# Fitting a minibinder to a carboxymuconolactone decarboxylase-like protein

How can a small protein cover greasy side chains without stranding the polar groups beside them away from water? The target, a bacterial carboxymuconolactone decarboxylase-like domain-containing protein, poses this problem to a 66-residue minibinder. Every structure and outcome here is computed, and none is measured.

Target: MEDRLTPGAAERVREALSEASDSSTLSNEIGECVPMDQDENTQQRRERGLTMYREVYGENAVLPPGDSAEFFDLLIIDQQFSEVWSRRALAIPSRRLLTMGVLAATRRFDILEIQFKRALETGELTPEQVREVVIHLVSYVGTPSSGELYRASEAAITAQEDAGQA

Starting binder: NNSISPKTVVLISLDVLPILGRRMSRKKKERLLRAFQRYAEDVADDPEAREIVAELIEQIRAMLSQ

Co-folded model of the target and the binder:
């Protein structure tokens, strides 16, 4: 039942495998291979991470600017999103709620607003539920941060209402 | 806009590097070190970002020394 690859398809597969294995074909006479990041897994990990990043933050999610963004790829995309966010034991909505708590506590309200907007866009949360998240978090982050928490949530709700009214 | 600022990205990196970095191969850690060194040049005019990136570099160097 096996179909043979066409010559062009076989060549493209071989080229992809060769590119993925370049880092695993380092000349090392003792047979050392750098596991997990030297072959087709590296490209697959990158693609999985980028897909997950856009699922979490939206199709138009912005990557860090500049030619030196490789650190974001190597650490955040390839590890955090490809190997952690993708895990099925907790679904994205549950991970998003957990992340919202950390963002509020560490005062990263710019990212928190983005997470509120995304949760509203995906239907993971209603506006009432976003406000409930704020109510829940205010006693954990303290009164001085409650203003920023409120502003982030209300900005996201307003943006969603404006999108719905168009 | 809805973009995550570069400073926020490097702050997140500082939080996760001690955990996620342990699972990276030595070769990948060396690439990451060079990537942060390049980024340090891009943020030379931002004292806060520069300090965070310097800390990231020091953490990676410590990992490579083990």

Each trial modifies the parent, the best design so far. Substituted residues belong to the binder, and the partners they touch belong to the target.

## The first helix and its neighbours

Trial 1. What does Leu20→Asn do, where leucine rests against the target's Gln79 and Gln80?

Result: The variant is predicted to bind much more tightly and becomes the parent. Asn20 hydrogen-bonds to the target's Leu75 backbone, and its own backbone bonds to Gln79. An amide probably suits this polar patch better than a hydrocarbon.

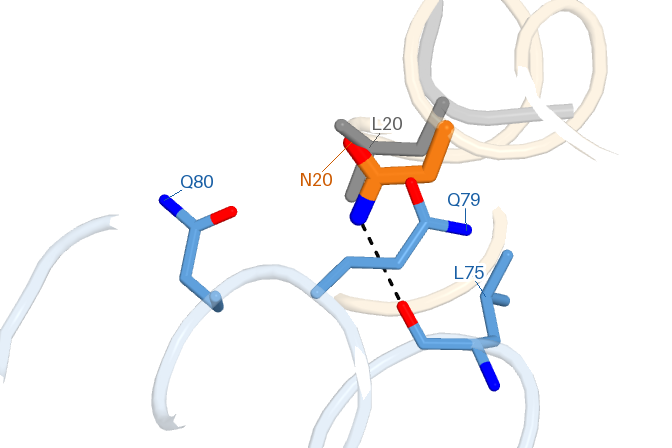
Leu20→Asn near target Leu75, Gln79 and Gln80, with the old binder overlaid on the new pose (old side chain gray, new orange, target blue). Here and below, any dashes link polar atoms that lie close in one sampled model; some don't hold up in repeat predictions, and the text doesn't count them.

Trial 2. How does Ile12→Met fare, where isoleucine touches Arg108 and Ile111?

Result: It is predicted to be neutral and is not kept. Methionine retains the Ile111 contact, apparently an even hydrophobic exchange.

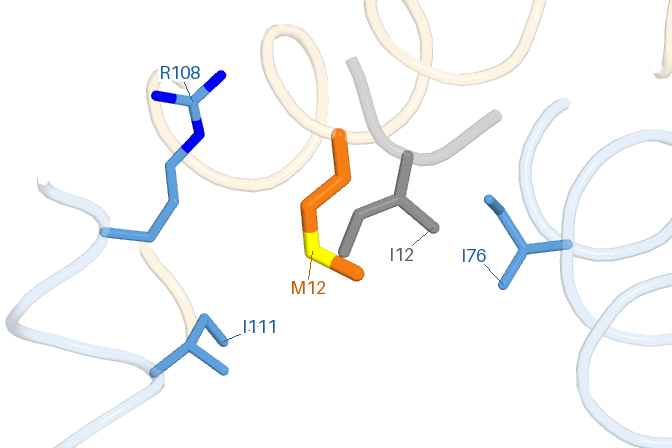
Ile12→Met beside target Ile76, Arg108 and Ile111.

Trial 3. What about Val9→Phe + Leu11→Glu + Ile12→Val? Val9 touches Pro64, Phe71 and Phe72, Leu11 grazes Arg108, and Ile12 meets Arg108 and Ile111.

Result: The modelled interaction gets stronger, and all three carry forward. Phe9 spreads over Phe72 and the target loop from Val62 to Pro65, while Glu11 and Val12 make only faint contact. The ring's wider reach may explain the gain, though it is not tested alone.

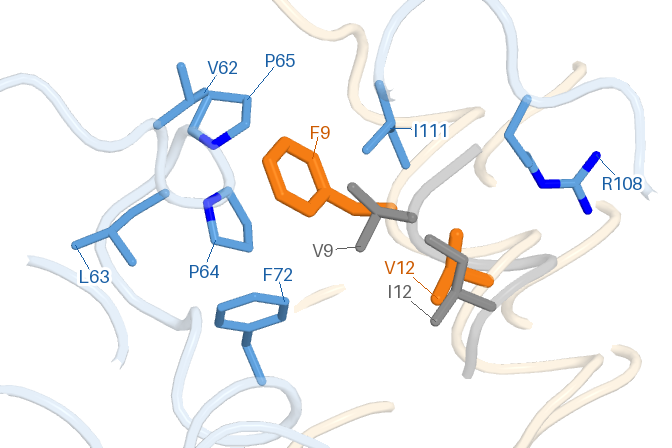
Val9→Phe + Ile12→Val with target Val62 to Pro65, Phe72, Arg108 and Ile111.

## Both helices along the target's loop and helix

Trial 4. What follows from Phe9→Leu + Gly21→Ala + Asp42→Asn? Phe9 covers that loop, Gly21 skims Leu75, and Asp42 hydrogen-bonds to Asp67 and Ser68.

Result: The variant underperforms in silico and is dropped. Leu9 reaches only Pro64 and Phe72, and Asn42 loses the hydrogen bonds. Either loss could matter.

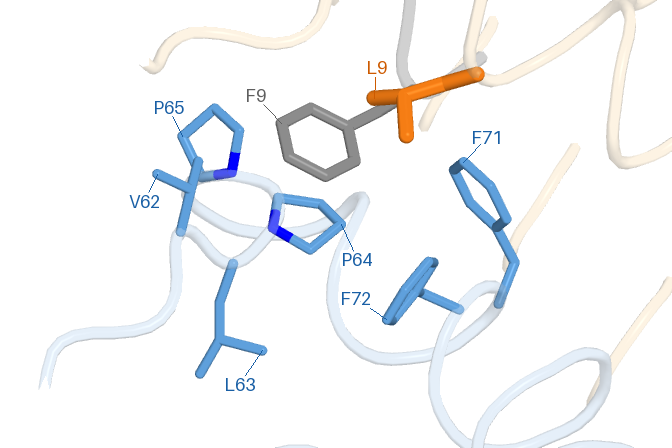
Phe9→Leu with target Val62 to Pro65, Phe71 and Phe72.

Trial 5. How does Val12→Ile + Tyr39→Ile + Asp42→Lys compare? Val12 brushes Ile76, Arg108 and Ile111. Tyr39 touches Pro64 and Phe71 and bonds to the Pro65 backbone, while Asp42 bonds to Asp67 and Ser68.

Result: Predicted binding is much weaker, so the parent stays. The binder cannot be placed reliably, leaving no contacts to interpret. Since earlier parents carry Ile12, suspicion falls on the other substitutions.

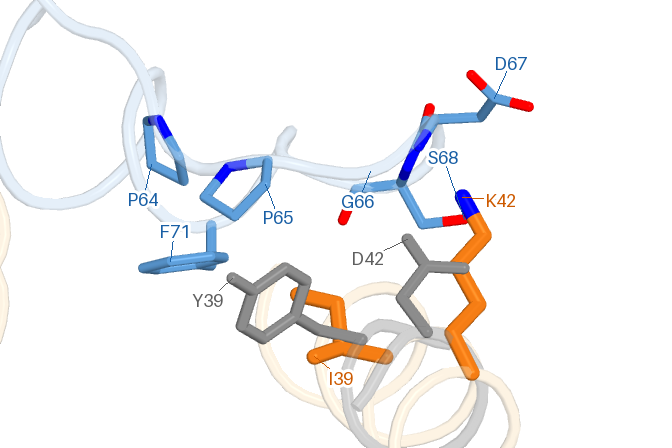
Tyr39→Ile + Asp42→Lys overlaid on the earlier pose, with target Pro64 to Ser68 and Phe71.

Trial 6. What comes of Glu11→Leu + Val12→Met + Met24→Leu + Ala35→Ser? Glu11 and Val12 lightly touch Arg108 and its surroundings, Met24 skims Leu74, Leu75 and Gln79, and Ala35 sits against Glu70 and Phe71.

Result: The set is predicted to be beneficial and is adopted. Leu11 leans on Arg108, Met12 reaches Tyr57, Phe72 and Ile76, and Leu24 stays peripheral. Ser35 hydrogen-bonds to the backbone of Ser68, Glu70 and Phe71. Fuller packing and the new hydroxyl may both contribute.

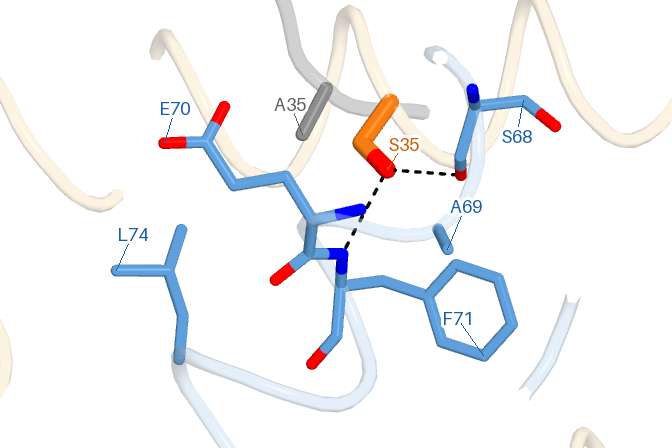
Ala35→Ser with target Ser68 to Phe71 and Leu74.

Trial 7. What is the effect of Val16→His + Leu24→Met + Asp42→Leu? Val16 contacts Ile76 and Gln80, Leu24 grazes Leu74, Leu75 and Gln79, and Asp42 bonds to Ser68.

Result: Predicted binding is about the same, and the parent stays. His16 bonds to Gln80, Met24 settles against Leu74 and Leu75, and Leu42 trades the Ser68 bond for contact with Pro65. Gains and losses may cancel.

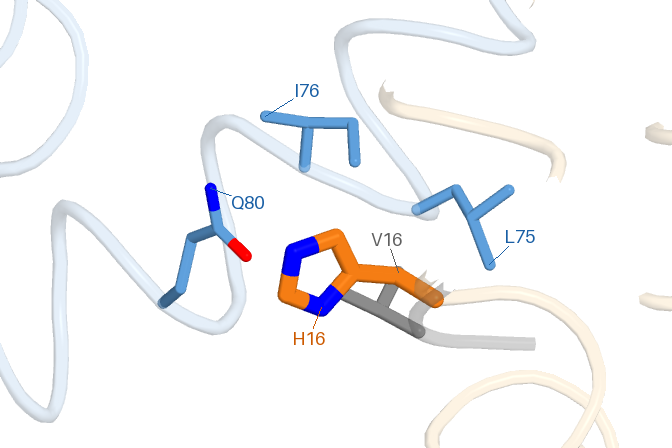
Val16→His with target Leu75, Ile76 and Gln80.

Trial 8. Where does Leu11→Phe + Ser35→Leu + Phe36→Tyr + Asp42→Glu lead? Leu11 touches Arg108, Ser35 bonds to target backbone, Phe36 meets Phe71 and Leu75, and Asp42 bonds to Ser68.

Result: The modelled interaction gets far weaker, and the set is discarded. The binder shifts. Phe11 adds Asp110 and Ile111, but Leu35 touches only Asp67, Tyr36 scarcely reaches Leu75, and Glu42 has no lasting partner. Bulk replacing the small hydroxyl at position 35 is one plausible cause.

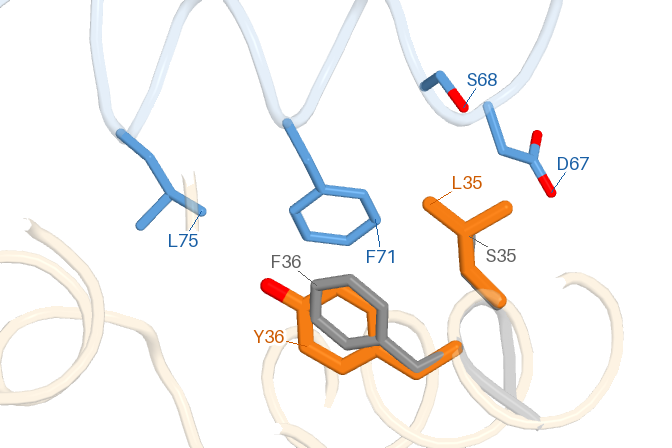
Ser35→Leu + Phe36→Tyr with target Asp67, Ser68, Phe71 and Leu75, the old binder overlaid on the new pose.

## Charged side chains along the helices

Trial 9. What happens with Asp15→Leu + Leu17→Gln + Arg31→Met? Asp15 forms a salt bridge with Arg108, Arg31 forms one with Glu70, and Leu17 touches Leu75.

Result: This is predicted to be strongly deleterious and is not kept. In a shifted pose, Leu15 meets Leu103 and Ile111, Met31 meets Leu74, and Gln17 has no stable contact. The new packing probably cannot repay the lost charge pairs.

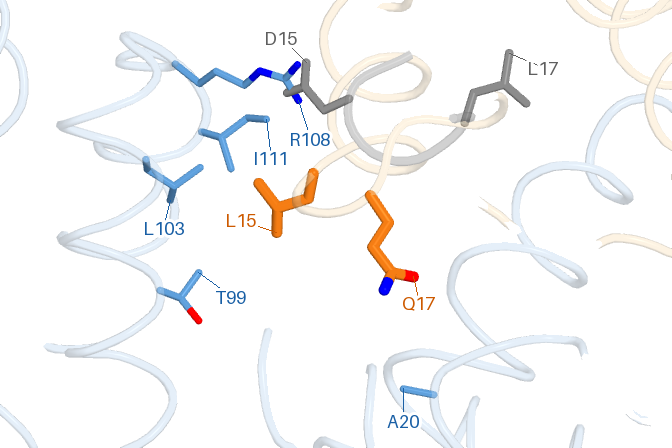
Asp15→Leu + Leu17→Gln with target Leu103, Arg108 and Ile111, the old binder overlaid on the new pose.

Trial 10. What does Arg38→Ala do, where arginine lies against Ser68?

Result: The modelled interaction holds level, and the parent stays. Alanine still touches Ser68, suggesting that the long charged side chain is dispensable.

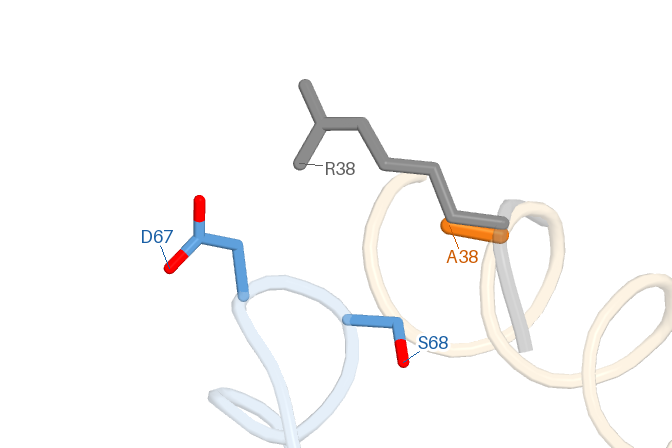
Arg38→Ala beside target Asp67 and Ser68.

Trial 11. How does Phe9→Trp + Asp15→Leu + Arg38→Leu fare? Phe9 covers Val62 to Pro64, Phe71 and Phe72, Asp15 pairs with Arg108, and Arg38 touches Ser68.

Result: It is predicted to bind more weakly and is dropped. Trp9 leaves the loop for a largely aromatic cluster including Tyr53, Tyr57 and Phe81, Leu15 only grazes Thr106 and Arg108, and Leu38 meets Asp67 and Ser68. Losing the salt bridge or the loop contacts could be responsible.

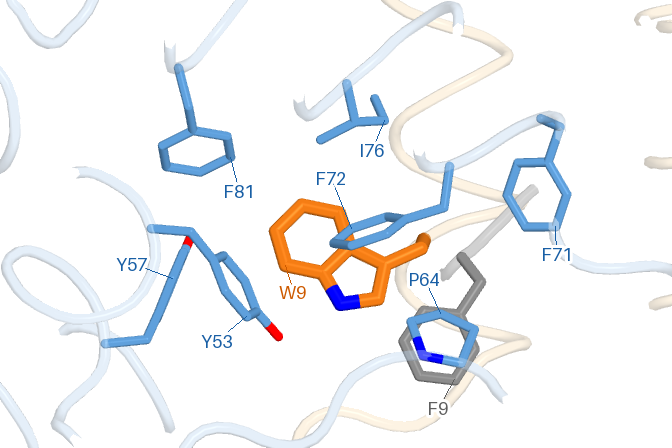
Phe9→Trp with target Tyr53, Tyr57, Pro64, Phe71, Phe72, Ile76 and Phe81.

Trial 12. What about Asp15→Tyr alone, at the position paired with Arg108?

Result: It greatly underperforms in silico and is discarded. Tyr15 rests on Thr106, and the salt bridge is gone. This single substitution suggests that the charge pair matters, consistent with both Leu15 variants.

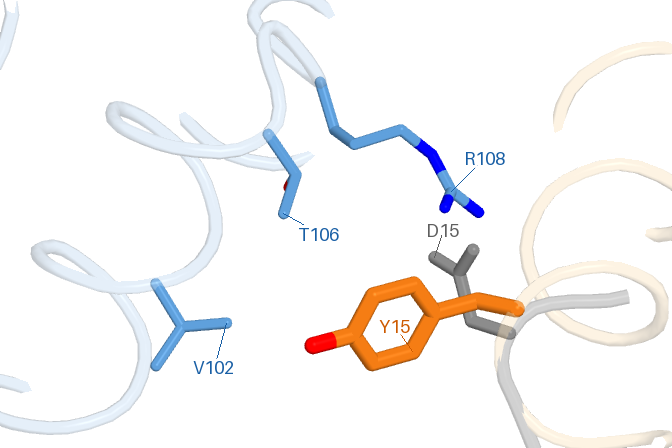
Asp15→Tyr with target Val102, Thr106 and Arg108.

Trial 13. What follows from Val10→Ala + Arg22→Met + Arg31→Phe + Phe36→Val? Val10 brushes Phe71, Arg22 brushes Ser23, Arg31 pairs with Glu70, and Phe36 contacts Phe71 and Leu75.

Result: The modelled interaction gets weaker, so the parent stays. Ala10 and Met22 lack lasting partners, Phe31 merely skims Leu74, and Val36 keeps only Phe71. The lost salt bridge and thinner packing are likely contributors.

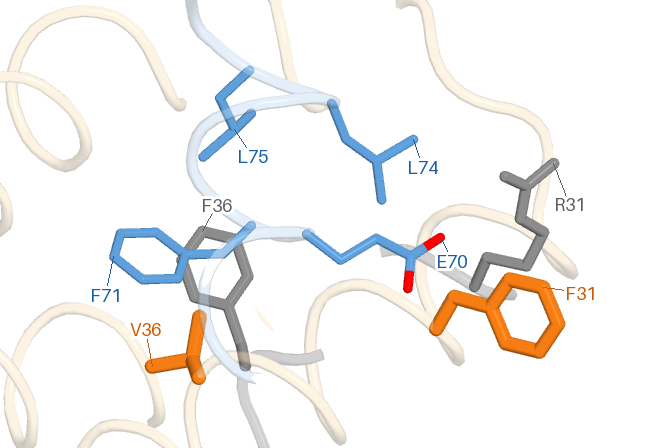
Arg31→Phe + Phe36→Val with target Glu70, Phe71, Leu74 and Leu75.

## The binder's termini and the middle of its first helix

Trial 14. What comes of Ser3→Asp + Ile4→Phe + Arg38→Ala? Ser3 has no regular partner, Ile4 grazes Tyr53, Val62 and Ile114, and Arg38 touches Ser68.

Result: The variant outperforms the parent in silico and replaces it. Asp3 touches Ile114 and forms a salt bridge with Lys117, Phe4 lies against Tyr57 and Ile114, and Ala38 keeps Ser68. Because Arg38→Ala alone is predicted to be neutral, the gain probably comes from position 3, position 4 or both.

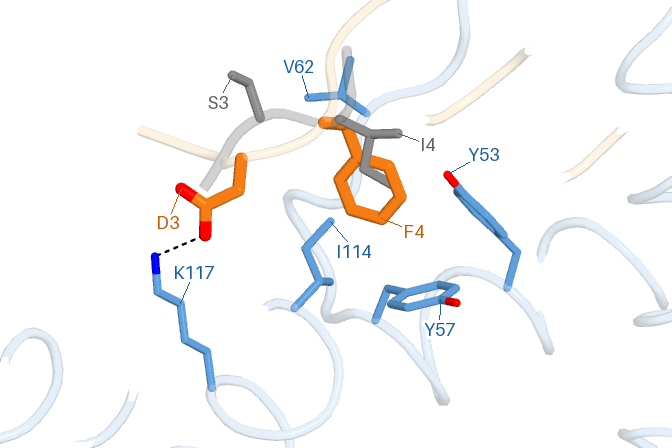
Ser3→Asp + Ile4→Phe with target Tyr53, Tyr57, Val62, Ile114 and Lys117.

Trial 15. What does Ser65→Ala do, at a third-helix position without sustained target contact?

Result: It is predicted to be neutral and is not kept. Alanine finds no partner either, which probably explains the outcome.

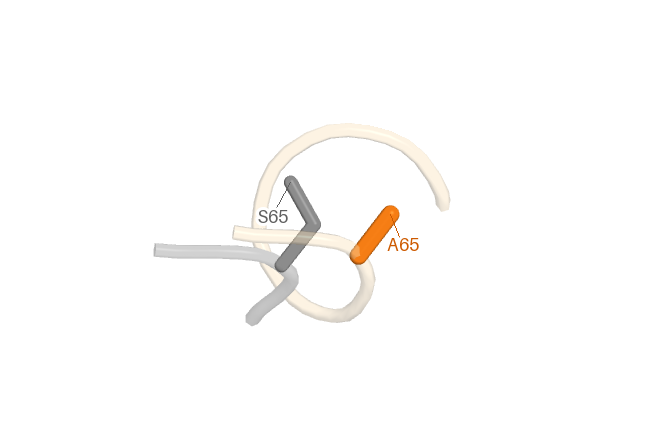
Ser65→Ala, with no target residue near enough to draw.

Trial 16. How does Met12→Val + Leu17→Thr + Asp42→Asn + Gln66→Met compare? Met12 contacts Phe72 and Ile76, Leu17 meets Leu75, Asp42 bonds to Ser68, and Gln66 has no stable partner.

Result: The set is predicted to be deleterious and is dropped. Asn42 keeps its bond and Met66 stays free, but Val12 and Thr17 hardly reach the target. The binder shifts, and its Asp3 and Lys7 lose salt bridges to Lys117 and Asp110. Shorter side chains may loosen the first helix's fit.

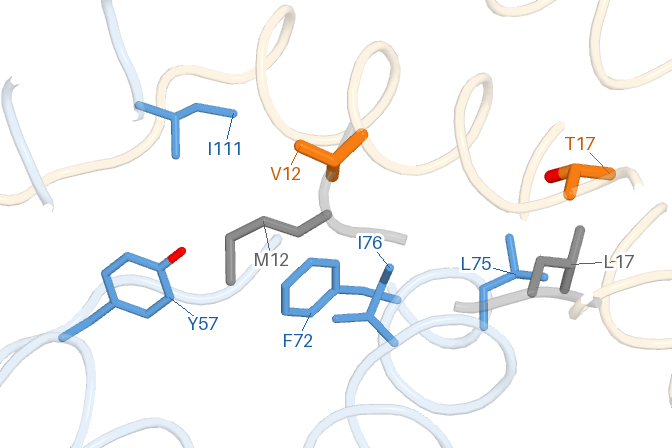
Met12→Val + Leu17→Thr with target Tyr57, Phe72, Leu75, Ile76 and Ile111.

Trial 17. What happens with Val16→Ala + Leu17→His + Arg22→Ile + Arg31→Met? Val16 touches Ile76 and Gln80, Leu17 touches Leu75, Arg22 is unengaged, and Arg31 pairs with Glu70 while touching Leu74.

Result: The variant is predicted to bind much more weakly and is discarded. His17 bonds to Gln80 and Ile22 stays free, but Ala16 only brushes Ile76 and Met31 keeps just Leu74. The binder's Asn20 also loses its bonds to Leu75 and Gln79. These polar and packing losses probably add up.

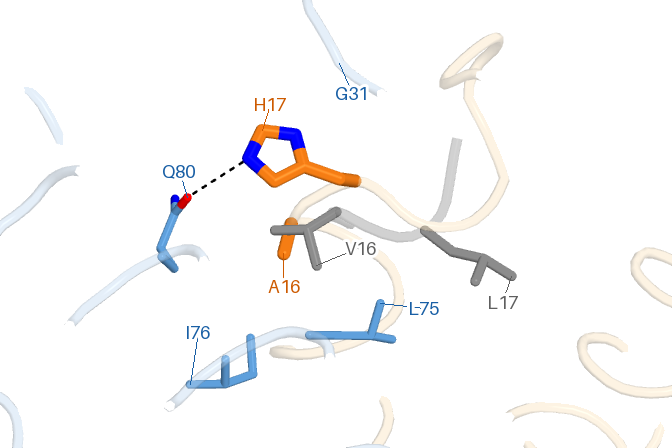
Val16→Ala + Leu17→His with target Gly31, Leu75, Ile76 and Gln80.

## The whole interface

The best design comes from trial 14 and is predicted to bind much more tightly than the start, with a confidently modelled interface. It carries Ser3→Asp + Ile4→Phe + Val9→Phe + Ile12→Met + Leu20→Asn + Met24→Leu + Ala35→Ser + Arg38→Ala.

Final binder: NNDFSPKTFVLMSLDVLPINGRRLSRKKKERLLRSFQAYAEDVADDPEAREIVAELIEQIRAMLSQ

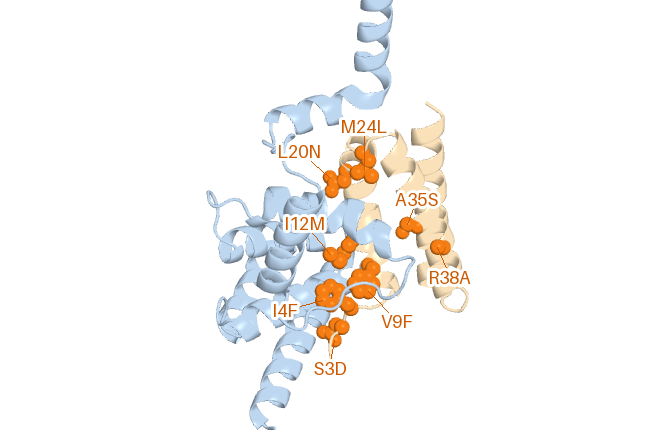
The final complex, with the target pale blue, the binder pale orange and side chains that differ from the start as orange spheres.

The predictions favor a hydrophobic centre, with the binder's Phe9 on the target's Val62 to Pro64 loop and its Met12, Val16, Leu17, Leu32, Phe36 and Tyr39 covering target Phe71, Phe72, Leu75 and Ile76. Around it they favor matched polar groups. Single substitutions support an amide at binder position 20 and an acid at 15, facing target Arg108. Combined substitutions suggest, less firmly, an acid at binder position 3, an aromatic ring at 4, a positive charge at 31 and a small hydroxyl at 35, while 38 and 65 tolerate alanine. The predictions argue against trading salt bridges for hydrophobic contacts, shrinking the central side chains or crowding position 35.